# Mutating an antibody Fv against a four helix bundle protein

The target was a four helix bundle protein from unclassified Elusimicrobiota.

Target sequence: METIKELHIFRESENISDSIWKDVLNWDLFCRDTIGKELVNSIDSVNASIAESHSHRSRHGRMHYLYTARGLLFKTLVLVEKASRRELSLVPEVRSAVERLLPHINEYIAQAERAPD

Starting Fv, numbered sequentially along each chain: VH: EVQLQESGPSLVKPSQTLSLTCSVTGDSITNGIWSWIRKFPGNKLEYMGYISSNDRTFYHPSLKSRISITRDTSKNQHYLQLSSVTTEDTATYYCANNKGSYWGEGTLVTVSA VL: DIVLTQSPATLSVTPGDSVSLSCRASQSVGARLHWYQQKSHESPRLLIKYASTRASGIPSRFSGSGSGTDFTLSINSVETEDFGMYFCQQQYDLPYTFGGGTKLEIK

Predicted structure:
């Protein structure tokens, strides 16, 4: 538990999710109920899946949730691009923050795959 | 129709603080991202920074120690402050929405002794 | 900072000519490249967003193309109202940056 709060990919995804939440709250109702809902759910699930992976003792359990987090991060990138093209306000650095998180998750996954069970 | 208008002094002395106001009509600044851009003599444009709907800011790294962007949603205005100005800060200053679809008319600010 | 290099610096043409203006980025910006027009004593006017999408109210004689590092603004049959400065801007990474501009002038 103390280790999860120190985990870099957990803090990065938490910061991204907090930023997206604040921006989506200012969107109109239709946008919040459609793309806003999907975007918030997707990034929150990245953060939550990283946390869930940390609770598992087996490599299989840890890897399941780490792969899930990575897949949800790709979904988040798509939704961020859609929001930009639909002129929905997100702070400009959100896309680059999501993009930077991807190699960090990939490195963590690689380390976890190599770790002794 | 969304309109933006810069206001403030056109002459500022070196070492003083340049202060500009962007007044927005036709839309609320509560939502969105609002930017300051300046154009130097010689047609060089510089993106200075933004303020967002949650008072989060970005400042160009070269200006970070001298720049402040703030807003007052009750007046529907946002503000630029640039401290310790030199003659190199002489430029036409624009406010705009971050998408670039609305720009103010621009205001020339000259920094001269 | 991502550097945008515009060429040519000046382009002299007769109304009715078709022209292409170039913008090259120092690294990939994907499609997050926008084009602005600025006439004397006016504010910048967004022409093309996301490399190829015309902004609202922009005449169809303006078009944009490219992705990554090489981008082109094309003007088919230049009109007298088109003379002025043209700037590209990237919004891929902060700080956002502009090109040095291309001046379109009457021959």
């Amino acid at each position: 538990m103390e280790t999860i709060k120190e985990l870099h990919i957990f803090r990065e995804s938490e910061n991204i999710s907090d930023s997206i939440w604040k921006d989506v709250l200012n969107w109109d109702l239709f946008c919040r109920d459609t793309i806003g809902k999907e975007l918030v759910n997707s990034i929150d699930s990245v953060n939550a899946s990283i946390a869930e992976s940390h609770s598992h003792r087996s490599r299989h359990g840890r890897m399941h949730y780490l792969y899930t987090a990575r897949g949800l991060l790709f979904k988040t990138l798509v939704l961020v691009e859609k929001a930009s093209r639909r002129e929905l306000s997100l702070v400009p650095e959100v896309r680059s923050a999501v993009e930077r998180l991807l190699p960090h998750i990939n490195e963590y996954i690689a380390q976890a795959e190599r770790a002794p069970d | 129709e969304v309109q933006l208008q810069e206001s403030g002094p056109s002459l500022v002395k070196p070492s003083q603080t340049l202060s500009l106001t962007c007044s927005v009509t036709g839309d609320s600044i509560t939502n969105g991202i609002w930017s300051w851009i300046r154009k130097f003599p010689g047609n060089k444009l510089e993106y200075m920074g933004y303020i967002s709907s949650n008072d989060r800011t970005f400042y160009h790294p070269s200006l970070k120690s001298r720049i402040s962007i703030t807003r007052d949603t009750s007046k529907n205005q946002h503000y630029l402050q640039l401290s310790s100005v030199t003659t190199e800060d002489t430029a036409t200053y624009y406010c705009a929405n971050n998408k670039g679809s609305y720009w103010g008319e621009g205001t020339l600010v000259t920094v001269s002794a | 900072d991502i550097v945008l290099t515009q060429s040519p610096a000046t382009l002299s043409v007769t109304p009715g000519d078709s022209v292409s203006l170039s913008c090259r980025a120092s690294q990939s910006v994907g499609a997050r490249l926008h084009w602005y027009q600025q006439k004397s004593h006016e504010s910048p006017r967004l022409l093309i967003k996301y490399a190829s999408t015309r902004a609202s109210g922009i005449p169809s004689r303006f078009s944009g193309s490219g992705s990554g590092t090489d981008f082109t603004l094309s003007i088919n049959s230049v009109e007298t109202e088109d003379f002025g400065m043209y700037f590209c801007q990237q919004q891929y990474d902060l700080p956002y940056t502009f090109g040095g501009g291309t001046k379109l002038e009457i021959k």

All structures and binding effects here are computed predictions, plausible at best, and none was measured.

## 1. VH I33W/S53K

The starting design was the first template. In it, VH Ile33 rested against target Pro92 and VH Ser53 hydrogen-bonded to target Asn26. With I33W/S53K, predicted affinity fell sharply.

The variant could not be placed reliably on the target, so its contacts were unknown. Both replacements were larger and may have crowded the interface, though neither was tested alone.

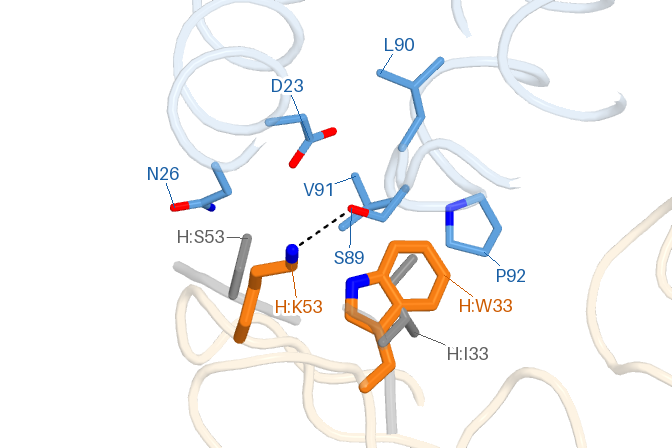
VH I33W/S53K near target Asn26 and Pro92, with old side chains in gray, new ones in orange and target residues in blue. Throughout, dashed lines are the polar contacts of just the one model drawn; a bond that most other predictions lack is treated as absent in the text.

## 2. VH N54I and VL Y96Q

VH Asn54 lay against target Lys22 and hydrogen-bonded to its backbone, while VL Tyr96 contacted target Pro92. Relative to the template, these mutations made a far poorer predicted binder.

No dependable binding mode emerged. Isoleucine cannot form a side-chain hydrogen bond, and glutamine lacks an aromatic face to lay against proline; either could have mattered.

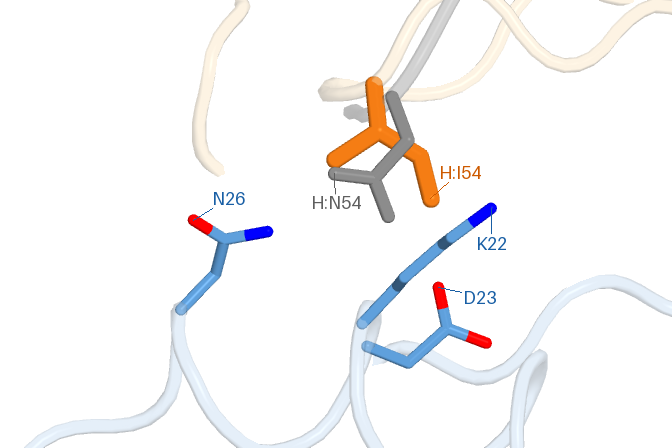
VH N54I, overlaid on the template's pose, near target Lys22, Asp23 and Asn26.

## 3. VL R32Y/D93E

VL Arg32 formed a salt bridge with target Glu81 and a hydrogen bond with Ser84, although it sat near the like-charged target Arg95. VL Asp93 paired with that same arginine. Modelled binding strength for R32Y/D93E was lower than for the template.

The pose was uncertain. Tyrosine would remove the repulsion, but losing the bridge to target Glu81 may have cost more, and the longer glutamate could also have contributed.

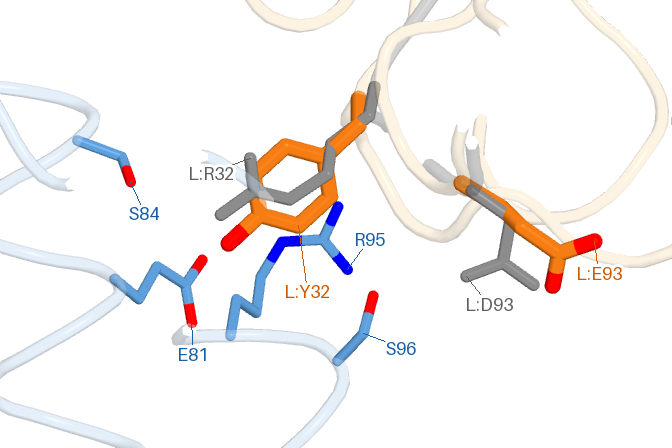
VL R32Y/D93E with target Glu81, Ser84 and Arg95.

## 4. VL Y50Q/Y92F

VL Tyr50 leaned on target Arg85. VL Tyr92 met target Arg95 through packing and a backbone hydrogen bond, and also hydrogen-bonded to target Glu99. After Y50Q/Y92F, affinity was expected to drop steeply.

The new contacts could not be assigned. Tyrosine offers both a flat surface for arginine and a hydroxyl for polar partners, and losing the first at position 50 or the second at 92 could explain the drop.

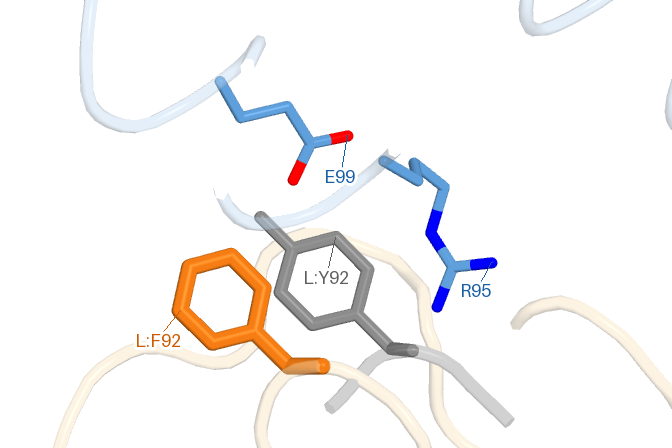
VL Y92F with target Arg95 and Glu99.

## 5. VH S101K

VH Ser101, in CDR-H3, had no consistent contact with the target. Compared with the template, S101K gave a much weaker binder in the prediction.

The complex became poorly defined, and direct contacts did not explain why. A long, charged side chain might have disturbed the loop or the pairing of VH with VL.

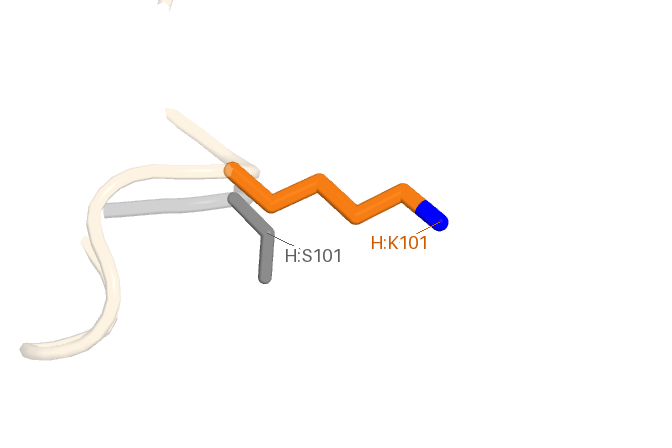
VH S101K, with no target residue near enough to be drawn.

## 6. VH G32D/Y50F and VL K49I

VH Gly32 grazed target Ser89, and VH Tyr50 covered target Val91 and Pro92 while hydrogen-bonding to Glu93. The framework residue VL Lys49 formed a salt bridge with target Glu87. Computed binding for this variant was far below the template's.

Its placement was unreliable. Phenylalanine and isoleucine could not keep the polar links to the two target glutamates, a plausible cause, although the added aspartate may have shared the blame.

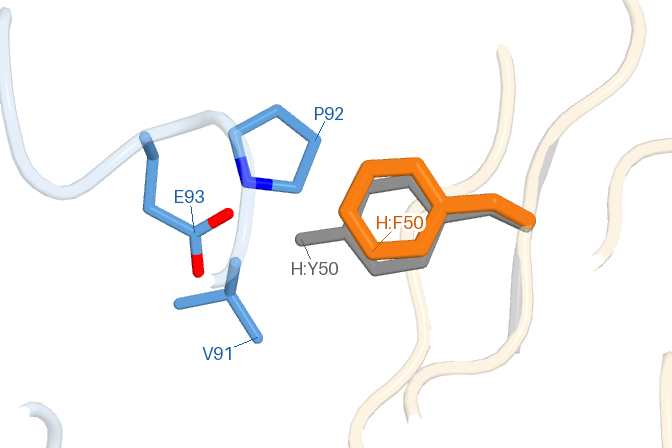
VH Y50F, overlaid on the template's pose, with target Val91, Pro92 and Glu93.

## 7. VL Y96R

The ring of VL Tyr96, in CDR-L3, sat against target Pro92. With Y96R alone, predicted affinity decreased greatly.

No trustworthy pose remained. Aromatic rings pack well against proline, and a flexible, charged arginine was probably a poor substitute. The same reasoning fitted the glutamine in variant 2.

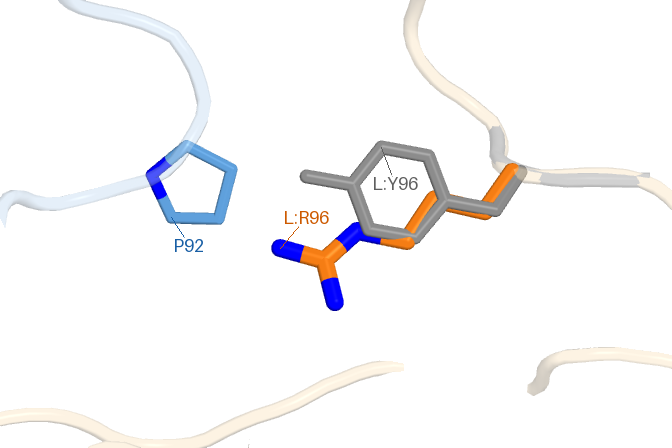
VL Y96R, overlaid on the template's pose, beside target Pro92.

## 8. VH I33S and VL Y50A

VH Ile33 contacted target Pro92, and VL Tyr50 lay along target Arg85. Against the template, the pair of mutations produced a far poorer modelled binder.

The binding geometry was unresolved. Both mutations stripped away packing surface, which probably mattered. Each position had now featured in two large losses, but always alongside another mutation.

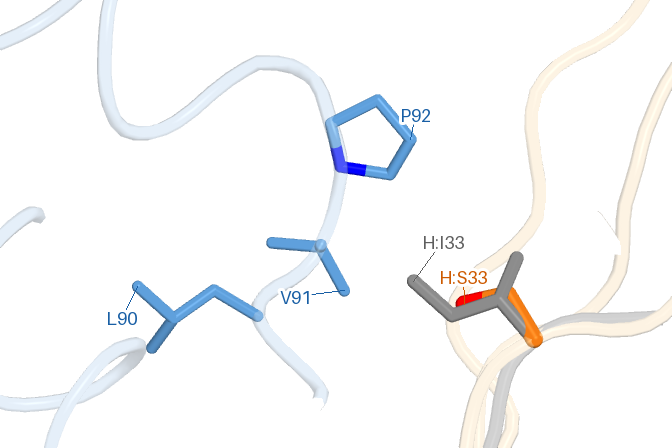
VH I33S, overlaid on the template's pose, with target Leu90, Val91 and Pro92.

## 9. VH S52L

VH Ser52, in CDR-H2, made only glancing contact with target Val91. Predicted binding strength for S52L was much lower than for the template, which was still the starting design.

The variant had no convincing pose. Leucine beside valine might look like an easy hydrophobic gain, but there may have been room for only a small side chain.

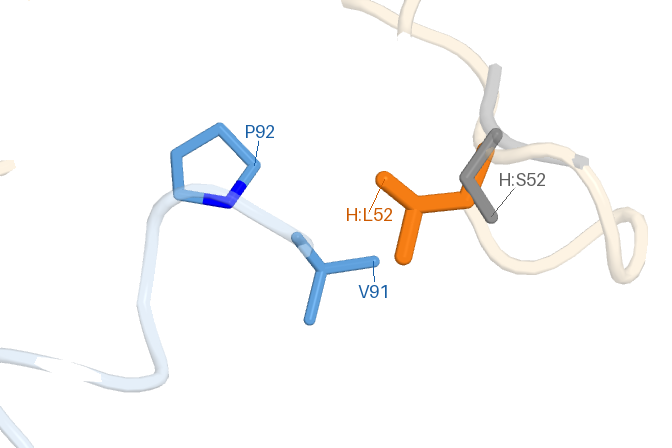
VH S52L, overlaid on the template's pose, with target Val91 and Pro92.

## 10. VH N54S and VL A31E

VH Asn54 touched target Lys22 and bonded to its backbone, whereas VL Ala31, in CDR-L1, scarcely reached target Arg85. With both mutations, predicted affinity increased, and this variant became the template.

VL Glu31 formed a salt bridge with target Arg85. VH Ser54 lost the hydrogen bond and only brushed target Lys22, Asp23 and Asn26, while VH Ser53 gained packing against Asn26. The new charge pair was a likely source of the gain, though the two mutations were not separated.

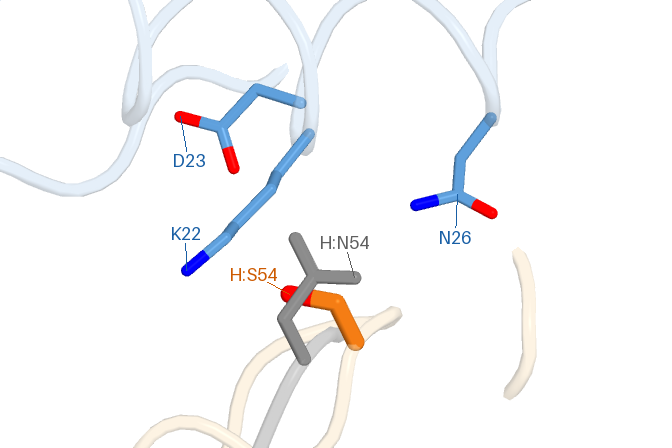
VH N54S with target Lys22, Asp23 and Asn26.

## 11. VL E31W

VL Glu31 held the salt bridge to target Arg85. Relative to the new template, E31W made a poorer predicted binder, so glutamate stayed.

Tryptophan settled against target Glu81 and Arg85. On this charged patch, extra packing apparently could not replace a complementary charge.

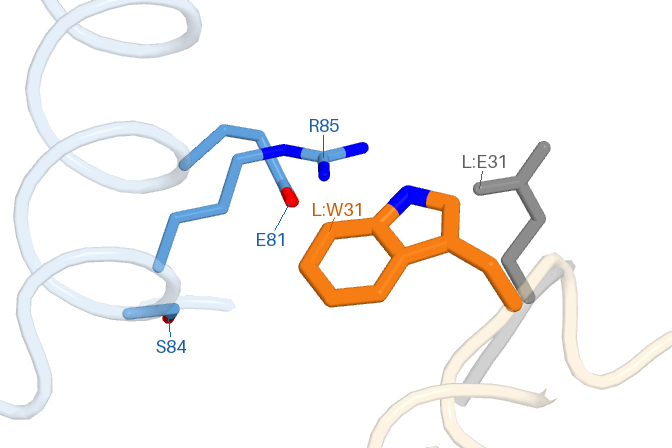
VL E31W with target Glu81, Ser84 and Arg85.

## 12. VH F58P and VL L94I

VH Phe58 lightly touched target Glu93, and VL Leu94 nestled against target Pro92 and Glu93. Computed binding strength for this variant was far lower than for the template.

The model was too uncertain to show new contacts. Proline may have distorted the CDR-H2 backbone, or the branching of isoleucine may have fitted the target loop less well.

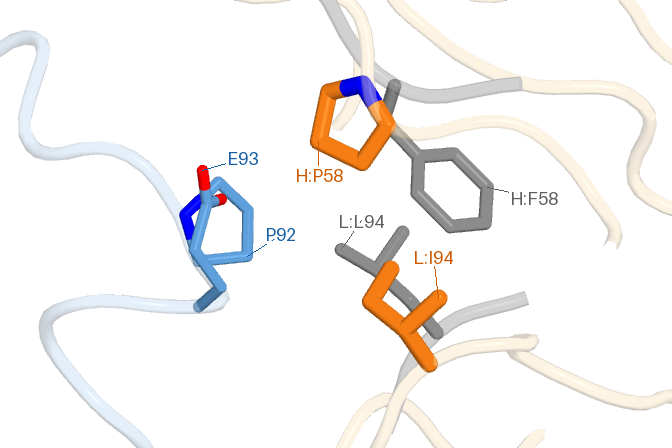
VL L94I and VH F58P with target Pro92 and Glu93.

## 13. VH K99N

In the template, VH Lys99 of CDR-H3 lay against target Glu87 and hydrogen-bonded to its backbone. Following K99N, affinity was expected to rise, and the mutation joined the template.

VH Asn99 kept only marginal contact with target Glu87, while VL Tyr50 gained packing against target Ser84. The contacts did not fully explain the improvement. Perhaps the shorter, neutral side chain was cheaper to bury or let VL sit closer.

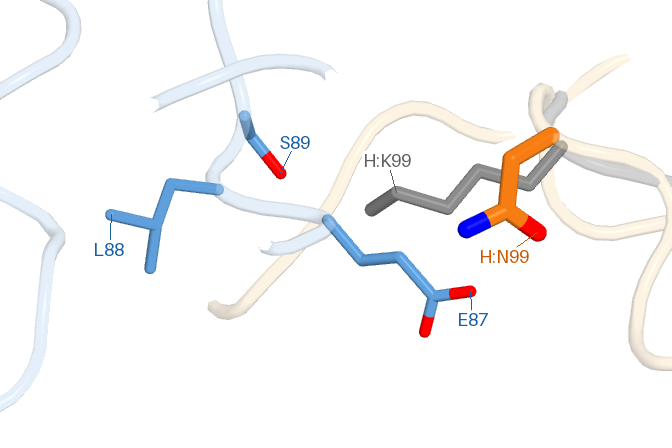
VH K99N with target Glu87, Leu88 and Ser89.

## 14. VH N31R/G32R/S53G

VH Asn31 skimmed target Asn26 and Ser89, and VH Gly32 also just reached Ser89. VH Ser53 rested on target Asn26 and hydrogen-bonded to it. Compared with the template, N31R/G32R/S53G made a better modelled binder and was carried forward.

VH Arg31 lay against target Asp28 and made a backbone hydrogen bond with target Ser89. VH Arg32 and Gly53 hardly engaged the target, and VL Asp93 lost its salt bridge to target Arg95. The new CDR-H1 contacts, with positive charge near an acidic residue, may have outweighed the losses, but no single mutation could be credited.

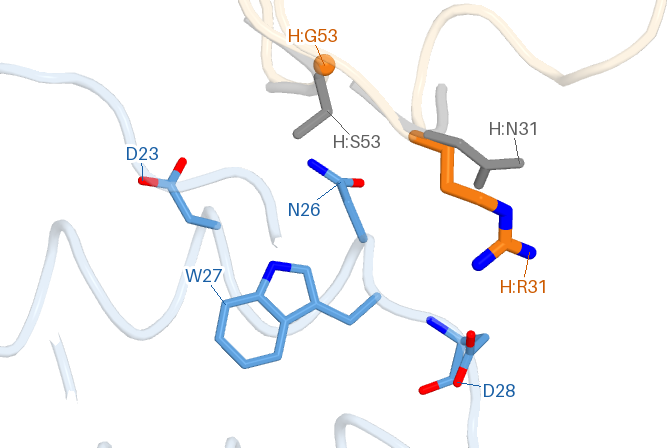
VH N31R/S53G with target Asn26, Trp27 and Asp28.

## 15. VH S52R/R56L and VL Y50R

VH Ser52 grazed target Val91, while VH Arg56 lay against that valine and hydrogen-bonded to target Ser19. VL Tyr50 covered target Ser84 and Arg85 and bonded to the Ser84 backbone. Predicted binding for this variant was far weaker than for the template, which was retained.

No reliable arrangement was found. Crowding at VH position 52, loss of the bond to target Ser19, and repulsion between VL Arg50 and target Arg85 were all possible causes.

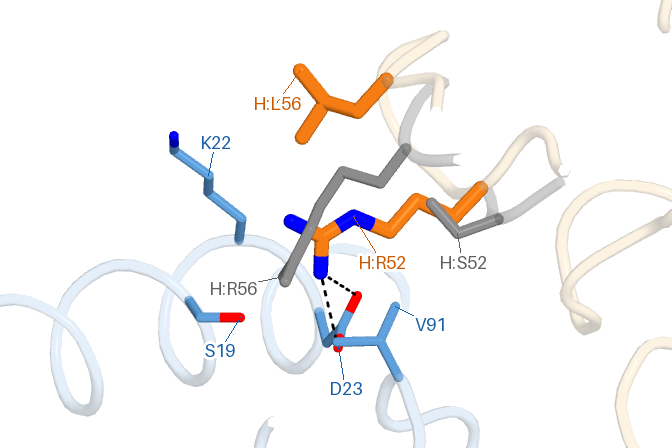
VH S52R/R56L with target Ser19, Lys22, Asp23 and Val91.

## The resulting design and what the predictions favored

The best design was variant 14, carrying VH N31R/G32R/S53G/N54S/K99N and VL A31E. It was predicted to bind far better than the starting Fv, and its interface was modelled with confidence.

Final sequence: VH: EVQLQESGPSLVKPSQTLSLTCSVTGDSITRRIWSWIRKFPGNKLEYMGYISGSDRTFYHPSLKSRISITRDTSKNQHYLQLSSVTTEDTATYYCANNNGSYWGEGTLVTVSA VL: DIVLTQSPATLSVTPGDSVSLSCRASQSVGERLHWYQQKSHESPRLLIKYASTRASGIPSRFSGSGSGTDFTLSINSVETEDFGMYFCQQQYDLPYTFGGGTKLEIK

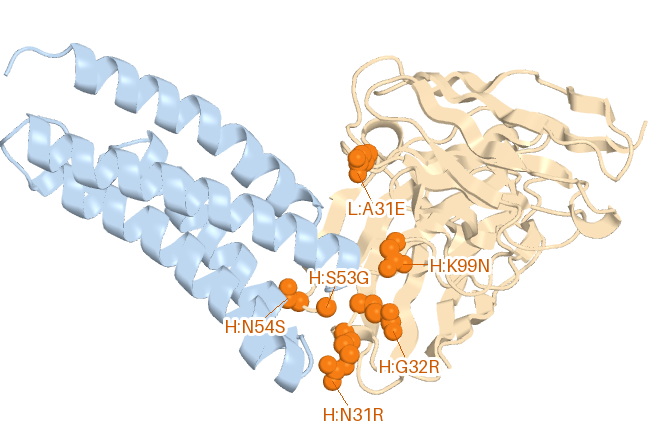
The final complex, with the target in pale blue, the binder in pale orange and side chains that differ from the start as orange spheres.

The predictions favored aromatic and aliphatic side chains around the target loop and adjoining helix from Ser89 to Glu93. VH Ile33 and Tyr50 and VL Leu94 and Tyr96 supplied them, with the clearest evidence for the ring at VL position 96. VH Arg56 added contact with target Val91 and Ser19, and VL Tyr92 with target Arg95.

Around that core, the predictions favored complementary charge: VL Glu31 for target Arg85, VL Arg32 for target Glu81, VL Lys49 for target Glu87, and possibly VH Arg31 near target Asp28. VL Tyr50 provided a ring against target Ser84 and Arg85. Asparagine was preferred to lysine at VH position 99, and small residues were accepted at VH positions 53 and 54.

The changes to avoid, on these predictions, were bulky replacements for VH Ser52 or Ser101, arginine in place of VL Tyr96, and trading the charge of VL Glu31 for packing. Replacing the other interface tyrosines or VH Ile33 also looked risky, although that evidence came only from combined mutations.